Engineer: The target is endoribonuclease L-PSP from leotiomyceta, possibly just one domain of it, and the binder is a 67-residue minibinder.

Target sequence: MAPIFTSYPGVGETNQKKFWYSQAVRIGDRIECAGQGGWNPETGEFYKEINAQIDQAFDNCELNLRHAGGQGWSQVVRVNSYHVPINNEALDAMVRNFKKWMPNRQPIWTCVGVPRLGEDDMRVEIEVVAVDEDGKPIATQK

Starting binder: SLLYVAMDGLMEILQQTDDPEDIEFFTRKLKKTFAKVEADPDADQEKVAKYKKRIEAVLAEVEAAQQ

Structure prediction before any mutation:
């Protein structure tokens, strides 16, 4: 299967040109996403309040997965999250969003704190992998 | 709307693949997604018309590349 790369409009296309990378790649039914910060996807600006920034990062993952031809969070099997700083407020926001976006599945998750992310105002980055079978949640395949 | 973002991505995918199974699969998804937008009475009709033209152009390009 030849890989198919996509970059969503706005920040996705800007970063593709500026930093020479894509937002998502498809290999058959598998979608792997570049890490999504909590940037506004049109302007690149960040909320300062951590819950709002994490909420936006989840929205950006949904946008990126949909732009890659998938069905969004309902198809996610793996999550890697990176936090500046890692603390209970950040983890509570992650779990709240997992329950909101994935009420019927519990993907695998690695969660770590790091000294800095790719931009000064980034406090979270979320990297996901999804398996896209048209219209089917991952759980129903097993 | 995420429907327009999804259609943008599906068109981008269709312009990258020559696999007949991918082309069938993503063309079907694109048409299904556009039908949802077309059926929405609150949709911006000028934007809908622009997407229809873009979709038709992409699908014609994909068909031509298979010949």
């Amino acid at each position: 299967m030849a890989p198919i790369f996509t970059s969503y409009p706005g920040v996705g296309e800007t970063n593709q040109k500026k930093f020479w990378y894509s937002q998502a790649v498809r290999i058959g039914d598998r979608i792997e996403c570049a890490g999504q910060g909590g940037w506004n996807p049109e302007t690149g600006e960040f909320y300062k309040e951590i819950n709002a920034q994490i909420d936006q990062a989840f929205d950006n993952c949904e946008l990126n997965l949909r732009h890659a031809g998938g069905q969004g969070w309902s198809q996610v099997v793996r999550v890697n999250s990176y936090h500046v700083p890692i603390n209970n407020e950040a983890l509570d926001a992650m779990v709240r969003n997992f329950k909101k976006w994935m009420p019927n599945r519990q993907p695998i998750w690695t969660c770590v704190g790091v000294p800095r992310l790719g931009e000064d105002d980034m406090r979270v980055e979320i990297e996901v992998v999804a398996v896209d079978e048209d219209g089917k949640p991952i759980a129903t395949q097993k | 709307s995420l429907l327009y973002v999804a259609m943008d991505g599906l068109m981008e995918i269709l312009q990258q693949t020559d696999d007949p199974e991918d082309i069938e699969f993503f063309t079907r998804k694109l048409k299904k997604t556009f039908a949802k937008v077309e059926a929405d009475p609150d949709a911006d009709q000028e934007k809908v018309a622009k997407y229809k033209k873009r979709i038709e152009a992409v699908l014609a390009e994909v068909e031509a590349a298979q010949q």

Where do they meet?

Analyst: The binder's first helix lies against the target's N-terminal strand, around Ile4 to Thr6, and a target helix bearing Leu63, Arg66 and His67. Its second helix reaches the target's Arg26, Gly69 and Asp134. Every structure and every change in binding here comes from computation, not measurement.

Engineer: Rank Q16R against the starting design. Which binds more strongly?

Analyst: The starting design is predicted to bind far more strongly. The binder's Gln16, in helix 1, rests against target Ile4 and hydrogen-bonds to the backbone of target Phe5. Arginine keeps the bond but loses the packing, and a new contact between binder Leu2 and target Arg66 does not compensate. A long, charged side chain probably fits poorly along this strand.

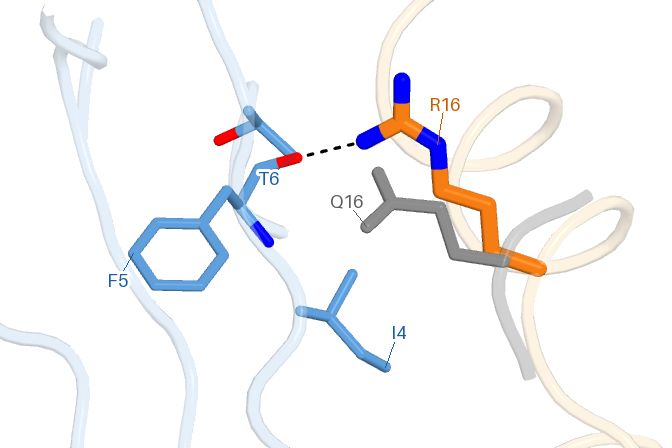
Q16R beside target Ile4, Phe5 and Thr6, with the old side chain gray, the new one orange and target residues blue. Throughout, dashed lines are the polar contacts of just the one model drawn; the description keeps to bonds found in a majority of the models.

Engineer: Does the mutant with D8E and E12D enhance binding?

Analyst: No, predicted binding is unaltered, so neither edit stays. Both helix 1 positions remain acidic. Asp8 grazes target Pro9 and His67, whereas Glu8 grazes only His67. The shorter Asp12 gives up Glu12's packing on target Thr6, which suggests that contact is dispensable.

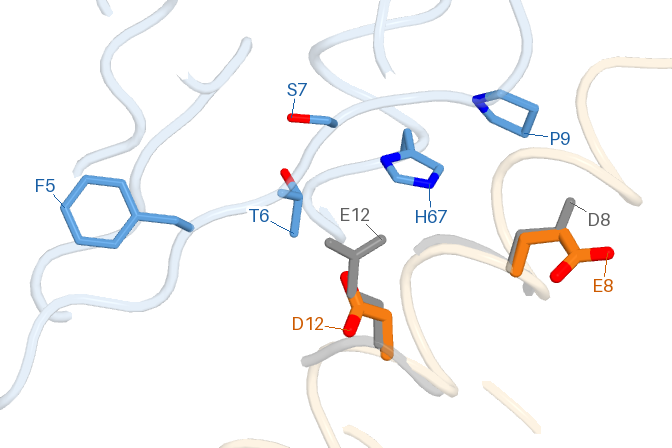
D8E and E12D with target Phe5, Thr6, Ser7, Pro9 and His67.

Engineer: After T17I, does the binder attach better?

Analyst: No, it is expected to attach about as before. In the loop after helix 1, Thr17 only brushes target Ile4, while isoleucine packs against it. The added hydrophobic contact brings no evident benefit, and threonine stays.

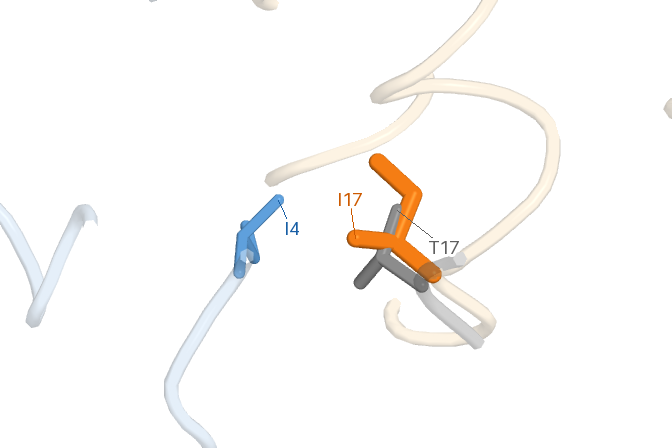
T17I next to target Ile4.

Engineer: How does A6V rank against the starting design?

Analyst: The mutant appears stronger in the prediction and becomes the current lead. Ala6, in helix 1, hardly reaches target Arg66 and His67. Valine packs on Arg66, plausibly filling a small gap beside the arginine's hydrocarbon stem. Other contacts shift too: binder Ile13 trades target Thr6 for Arg26, and binder Lys29 loses its salt bridge to target Asp132.

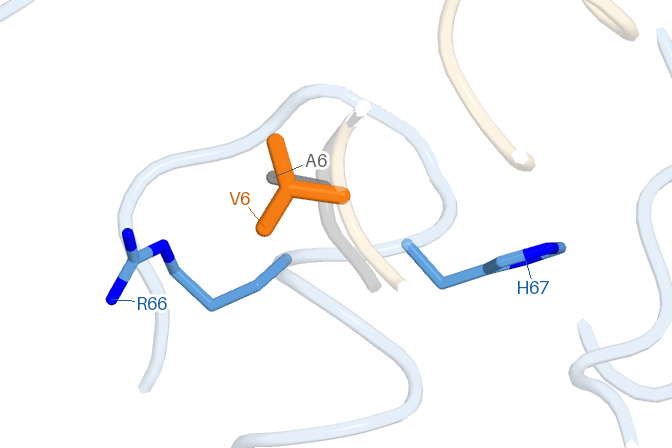
A6V with target Arg66 and His67.

Engineer: Does L2R enhance binding?

Analyst: No, it sharply reduces predicted binding. Leu2, at the start of helix 1, lightly touches target Leu63 and Arg66 in the current lead. The arginine cannot be placed reliably, so any reason is an inference, but a positive charge would be an awkward neighbor for both a leucine and another arginine.

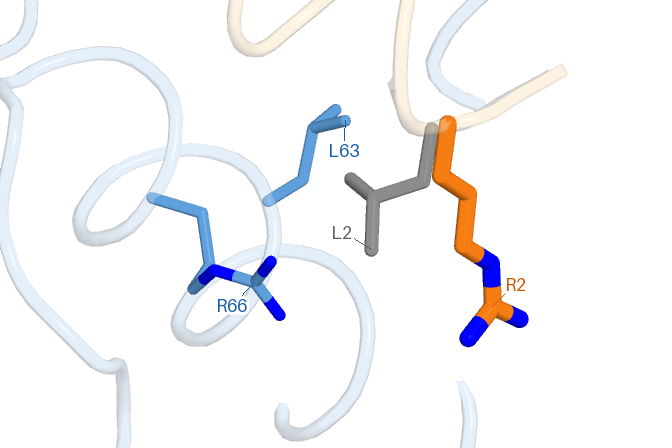
L2R laid onto the earlier design's pose, beside target Leu63 and Arg66.

Engineer: Does the binder attach better with V6L?

Analyst: No, it is predicted to attach much less well. Leucine packs on target Arg66 just as valine does, so the contacts don't explain the drop. Perhaps the space suits a compact side chain and leucine reaches too far.

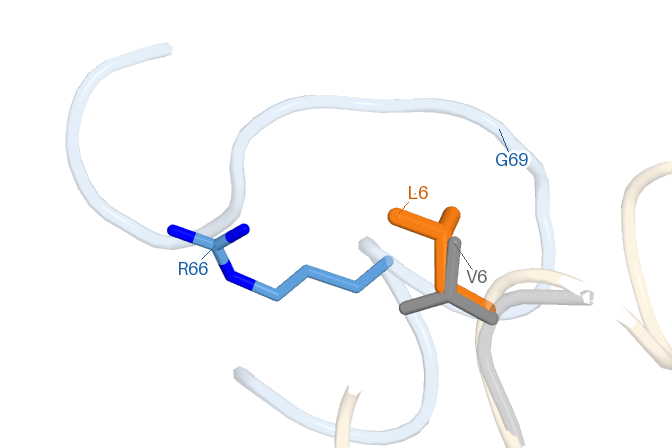
V6L with target Arg66 and Gly69.

Engineer: Which binds more strongly, V5I or the current lead?

Analyst: Neither; their predictions look equivalent. Val5, in helix 1, sits against target Pro9, Leu63 and His67, and isoleucine meets the same residues. This patch seems to accept either branched hydrophobic side chain, and valine stays.

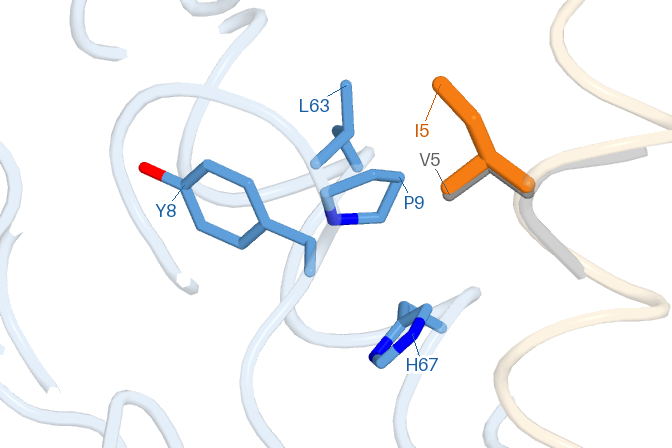
V5I among target Tyr8, Pro9, Leu63 and His67.

Engineer: Do E12A and Q16F together enhance binding?

Analyst: No, they greatly reduce computed binding. In the current lead, Glu12 packs on target Thr6 and hydrogen-bonds to the Ser7 backbone, while Gln16 bonds to the Phe5 backbone. The mutant's pose is uncertain, but neither new side chain can make such bonds. That is a likely cause, though the blame cannot be divided between the edits.

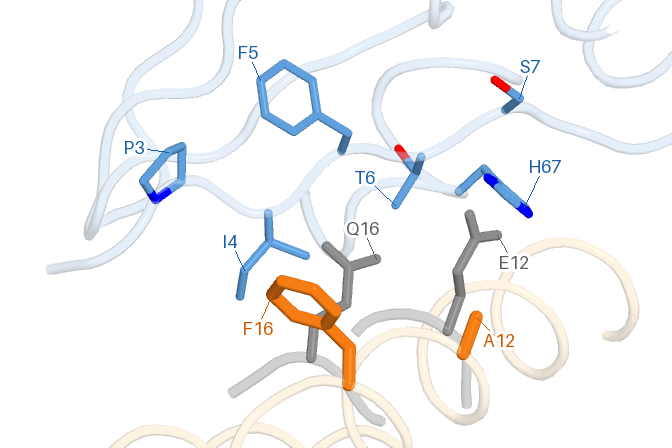
E12A and Q16F with target Pro3 through Ser7 and His67.

Engineer: After I13K, does the binder attach better?

Analyst: No, it is expected to attach far less well. Ile13, in helix 1, nestles among target Ile4, Arg26 and Ala68. No dependable pose emerges for lysine, which would presumably bring a charge into a largely hydrophobic spot, close to the positive Arg26.

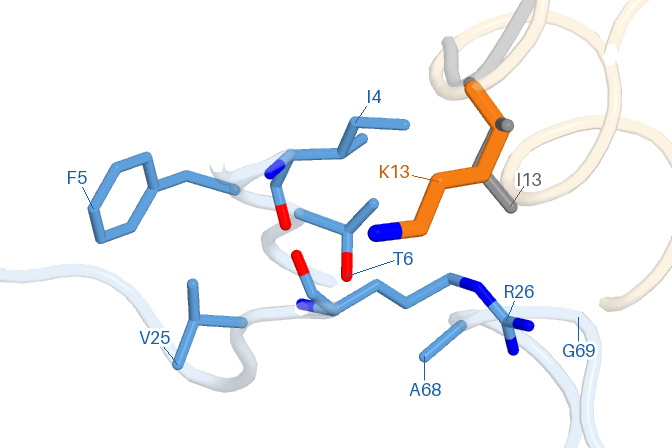
I13K laid onto the earlier design's pose, with target Ile4, Arg26, Ala68 and their neighbors.

Engineer: Rank Q16M against the current lead.

Analyst: The current lead is predicted to bind far more strongly. Methionine is near glutamine in size but lacks the amide that bonds to the target's Phe5 backbone, and its placement is unresolved. Since arginine keeps that bond and also fares badly, the position seems to need both the bond and glutamine's fit against target Ile4.

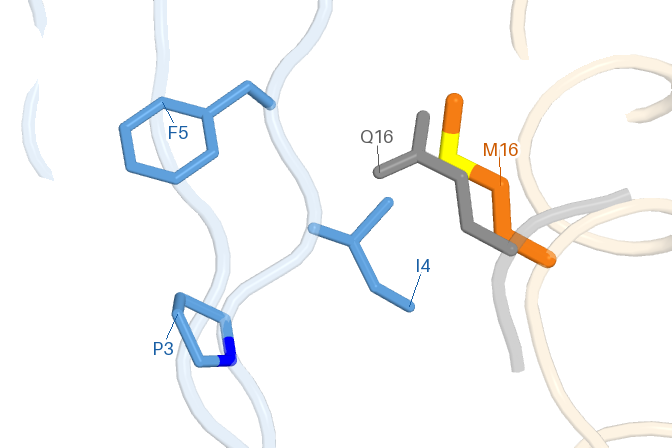
Q16M beside target Pro3, Ile4 and Phe5.

Engineer: Does I13Y enhance binding?

Analyst: No, it reduces predicted binding severely. The model cannot settle on a position for tyrosine. The ring may be too bulky for the space isoleucine fills between target Ile4, Arg26 and Ala68. Like lysine, it is also longer and ends in a polar group.

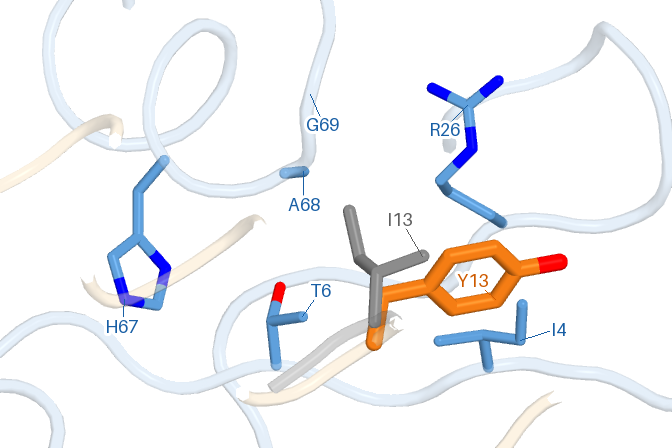
I13Y laid onto the earlier design's pose, with target Ile4, Arg26, Ala68 and nearby residues.

Engineer: With I13V and F25N, does the binder attach better?

Analyst: No, it attaches much less well in the prediction. Val13 keeps target Ile4 but loses Arg26 and Ala68. In helix 2, Phe25 lies on target Gly135, whereas Asn25 merely skims Asp134. Binder Glu12 also loses its bond to the target's Ser7 backbone. Both edits shrink hydrophobic contact, so either or both could be responsible.

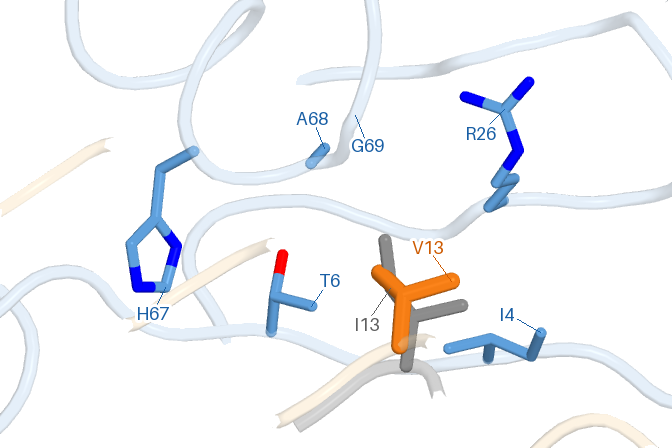
I13V with target Ile4, Thr6, Arg26, His67, Ala68 and Gly69.

Engineer: Which is stronger, the G9A and L10W mutant or the current lead?

Analyst: The current lead, by a wide predicted margin. In helix 1, Gly9 and Leu10 both lightly touch target His67, and Leu10 also brushes Gly69. Neither replacement has a trustworthy pose. Added bulk could stop the helices from coming close, but neither edit is isolated.

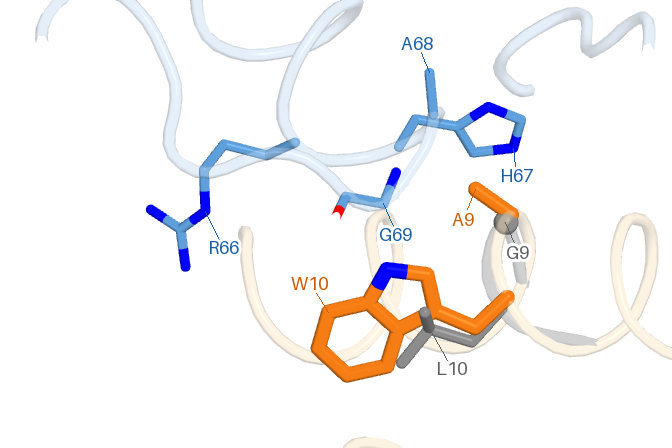
G9A and L10W laid onto the earlier design's pose, with target Arg66 through Gly69.

Engineer: Does E12Q enhance binding?

Analyst: Yes, it enhances predicted binding, and this mutant becomes the current lead. Glutamine keeps the bond to the target's Ser7 backbone but drops the packing on Thr6. Binder Asp8 gains a hydrogen bond to target His67, though it also comes near the like-charged target Glu13. Removing a negative charge from this area may help, and an amide can both donate and accept hydrogen bonds.

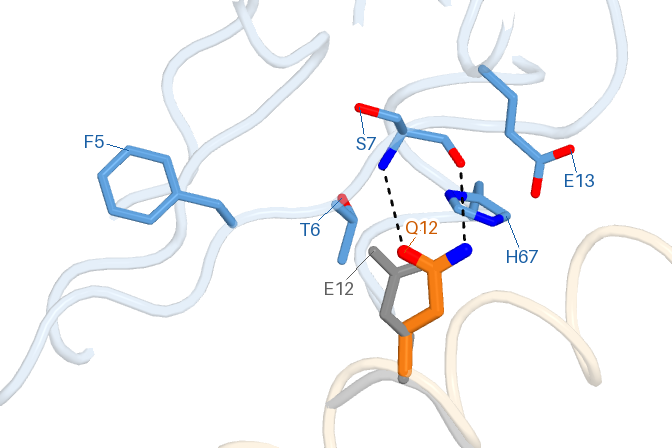
E12Q with target Phe5, Thr6, Ser7, Glu13 and His67.

Engineer: After D22Q and F34L, does the binder attach better?

Analyst: Yes, it is expected to attach better, and both helix 2 edits enter the current lead. Asp22 just reaches target Ile4, while the longer, neutral Gln22 packs on target Met1. Position 34 has no lasting target contact with either side chain, so any effect there is presumably indirect. Binder Ile13 loses its packing on target Arg26. Neither edit can take the credit alone.

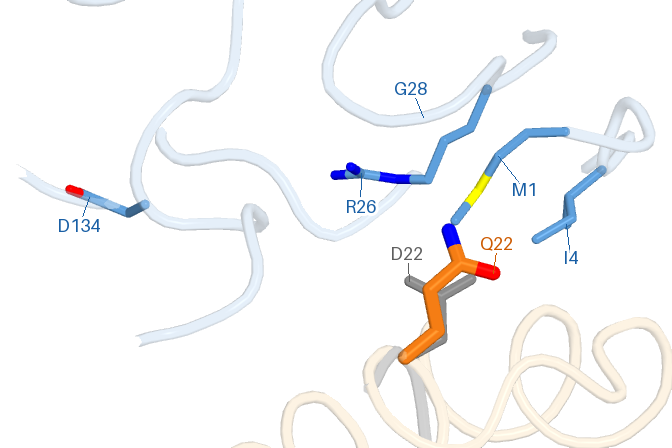
D22Q with target Met1, Ile4, Arg26, Gly28 and Asp134.

Engineer: Rank V6W with E21V against the current lead.

Analyst: The current lead is far stronger in the prediction. Tryptophan still packs on target Arg66, and Val21, in helix 2, loses only Glu21's faint touch on target Pro137. Those contacts explain little. Excess bulk at position 6 would agree with the leucine result, but E21V may contribute.

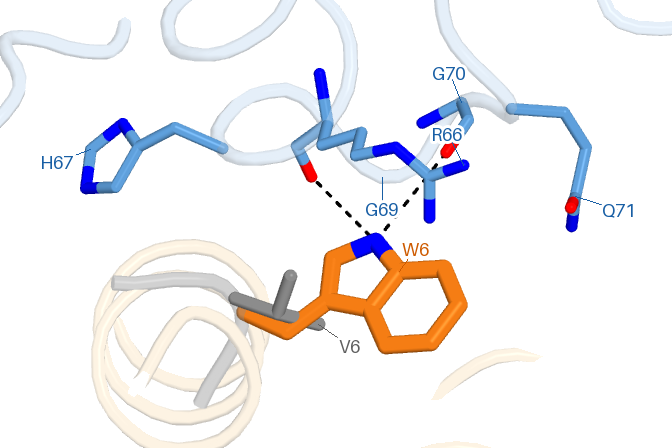
V6W with target Arg66, His67, Gly69, Gly70 and Gln71.

Engineer: Does Q22G enhance binding?

Analyst: No, computed binding is unaltered, and glutamine stays. Glycine gives up the packing on target Met1 at no clear cost. The earlier gain may therefore owe more to removing aspartate, or to F34L, than to that contact.

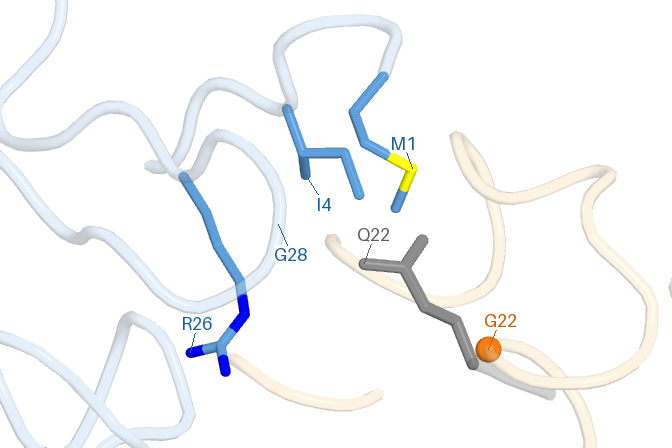
Q22G with target Met1, Ile4, Arg26 and Gly28.

Engineer: With L10Y and F25L, does the binder attach better?

Analyst: No, it is predicted to attach about as before, so neither edit is kept. Tyr10 packs on target Gly69, which Leu10 only grazes. Leu25 loses Phe25's contacts with target Asp134 and Gly135, and binder Lys29 loses its bond to the Gly69 backbone. Gains and losses may cancel, or these contacts may matter little. Either way, position 10 can hold an aromatic ring in this setting.

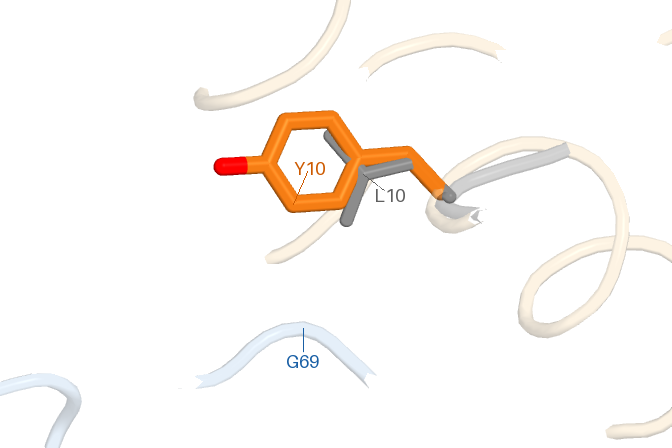
L10Y beside target Gly69.

Engineer: Which design is best overall?

Analyst: The one carrying A6V, E12Q, D22Q and F34L. It is predicted to bind far more strongly than the start, with a confidently modelled interface.

Final binder: SLLYVVMDGLMQILQQTDDPEQIEFFTRKLKKTLAKVEADPDADQEKVAKYKKRIEAVLAEVEAAQQ

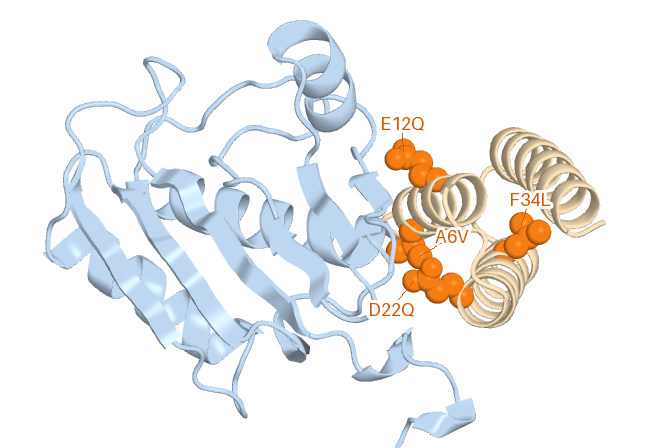
The final complex, with the target pale blue, the binder pale orange and side chains that differ from the start as orange spheres.

Engineer: What does this target want from a binder?

Analyst: The predictions favor a closely fitted first helix. Against the target's helix, they favor Leu2 by Leu63 and Arg66, valine or isoleucine at position 5 by Leu63 and His67, and a compact Val6 on Arg66. Binder Asp8 and the backbone of Gly9 hydrogen-bond to target His67, so glycine is the cautious choice at position 9. Along the target's N-terminal strand, they favor neutral amides, Gln12 and Gln16, bonding to the Ser7 and Phe5 backbones, with binder Ile13 packed between target Ile4 and Ala68.

In the second helix, Phe25 lies on target Asp134 and Gly135, Phe26 on Arg26, and Lys29 bonds to the Gly69 backbone, though the need for each is less established. Glutamine or glycine serves at position 22, alongside Leu34.

The predictions argue against positive charge at positions 2, 13 and 16, anything larger than valine at 6, a bulky ring at 13, and hydrophobic replacements for Gln16. They favor the right size and hydrogen-bonding chemistry over simply adding contact.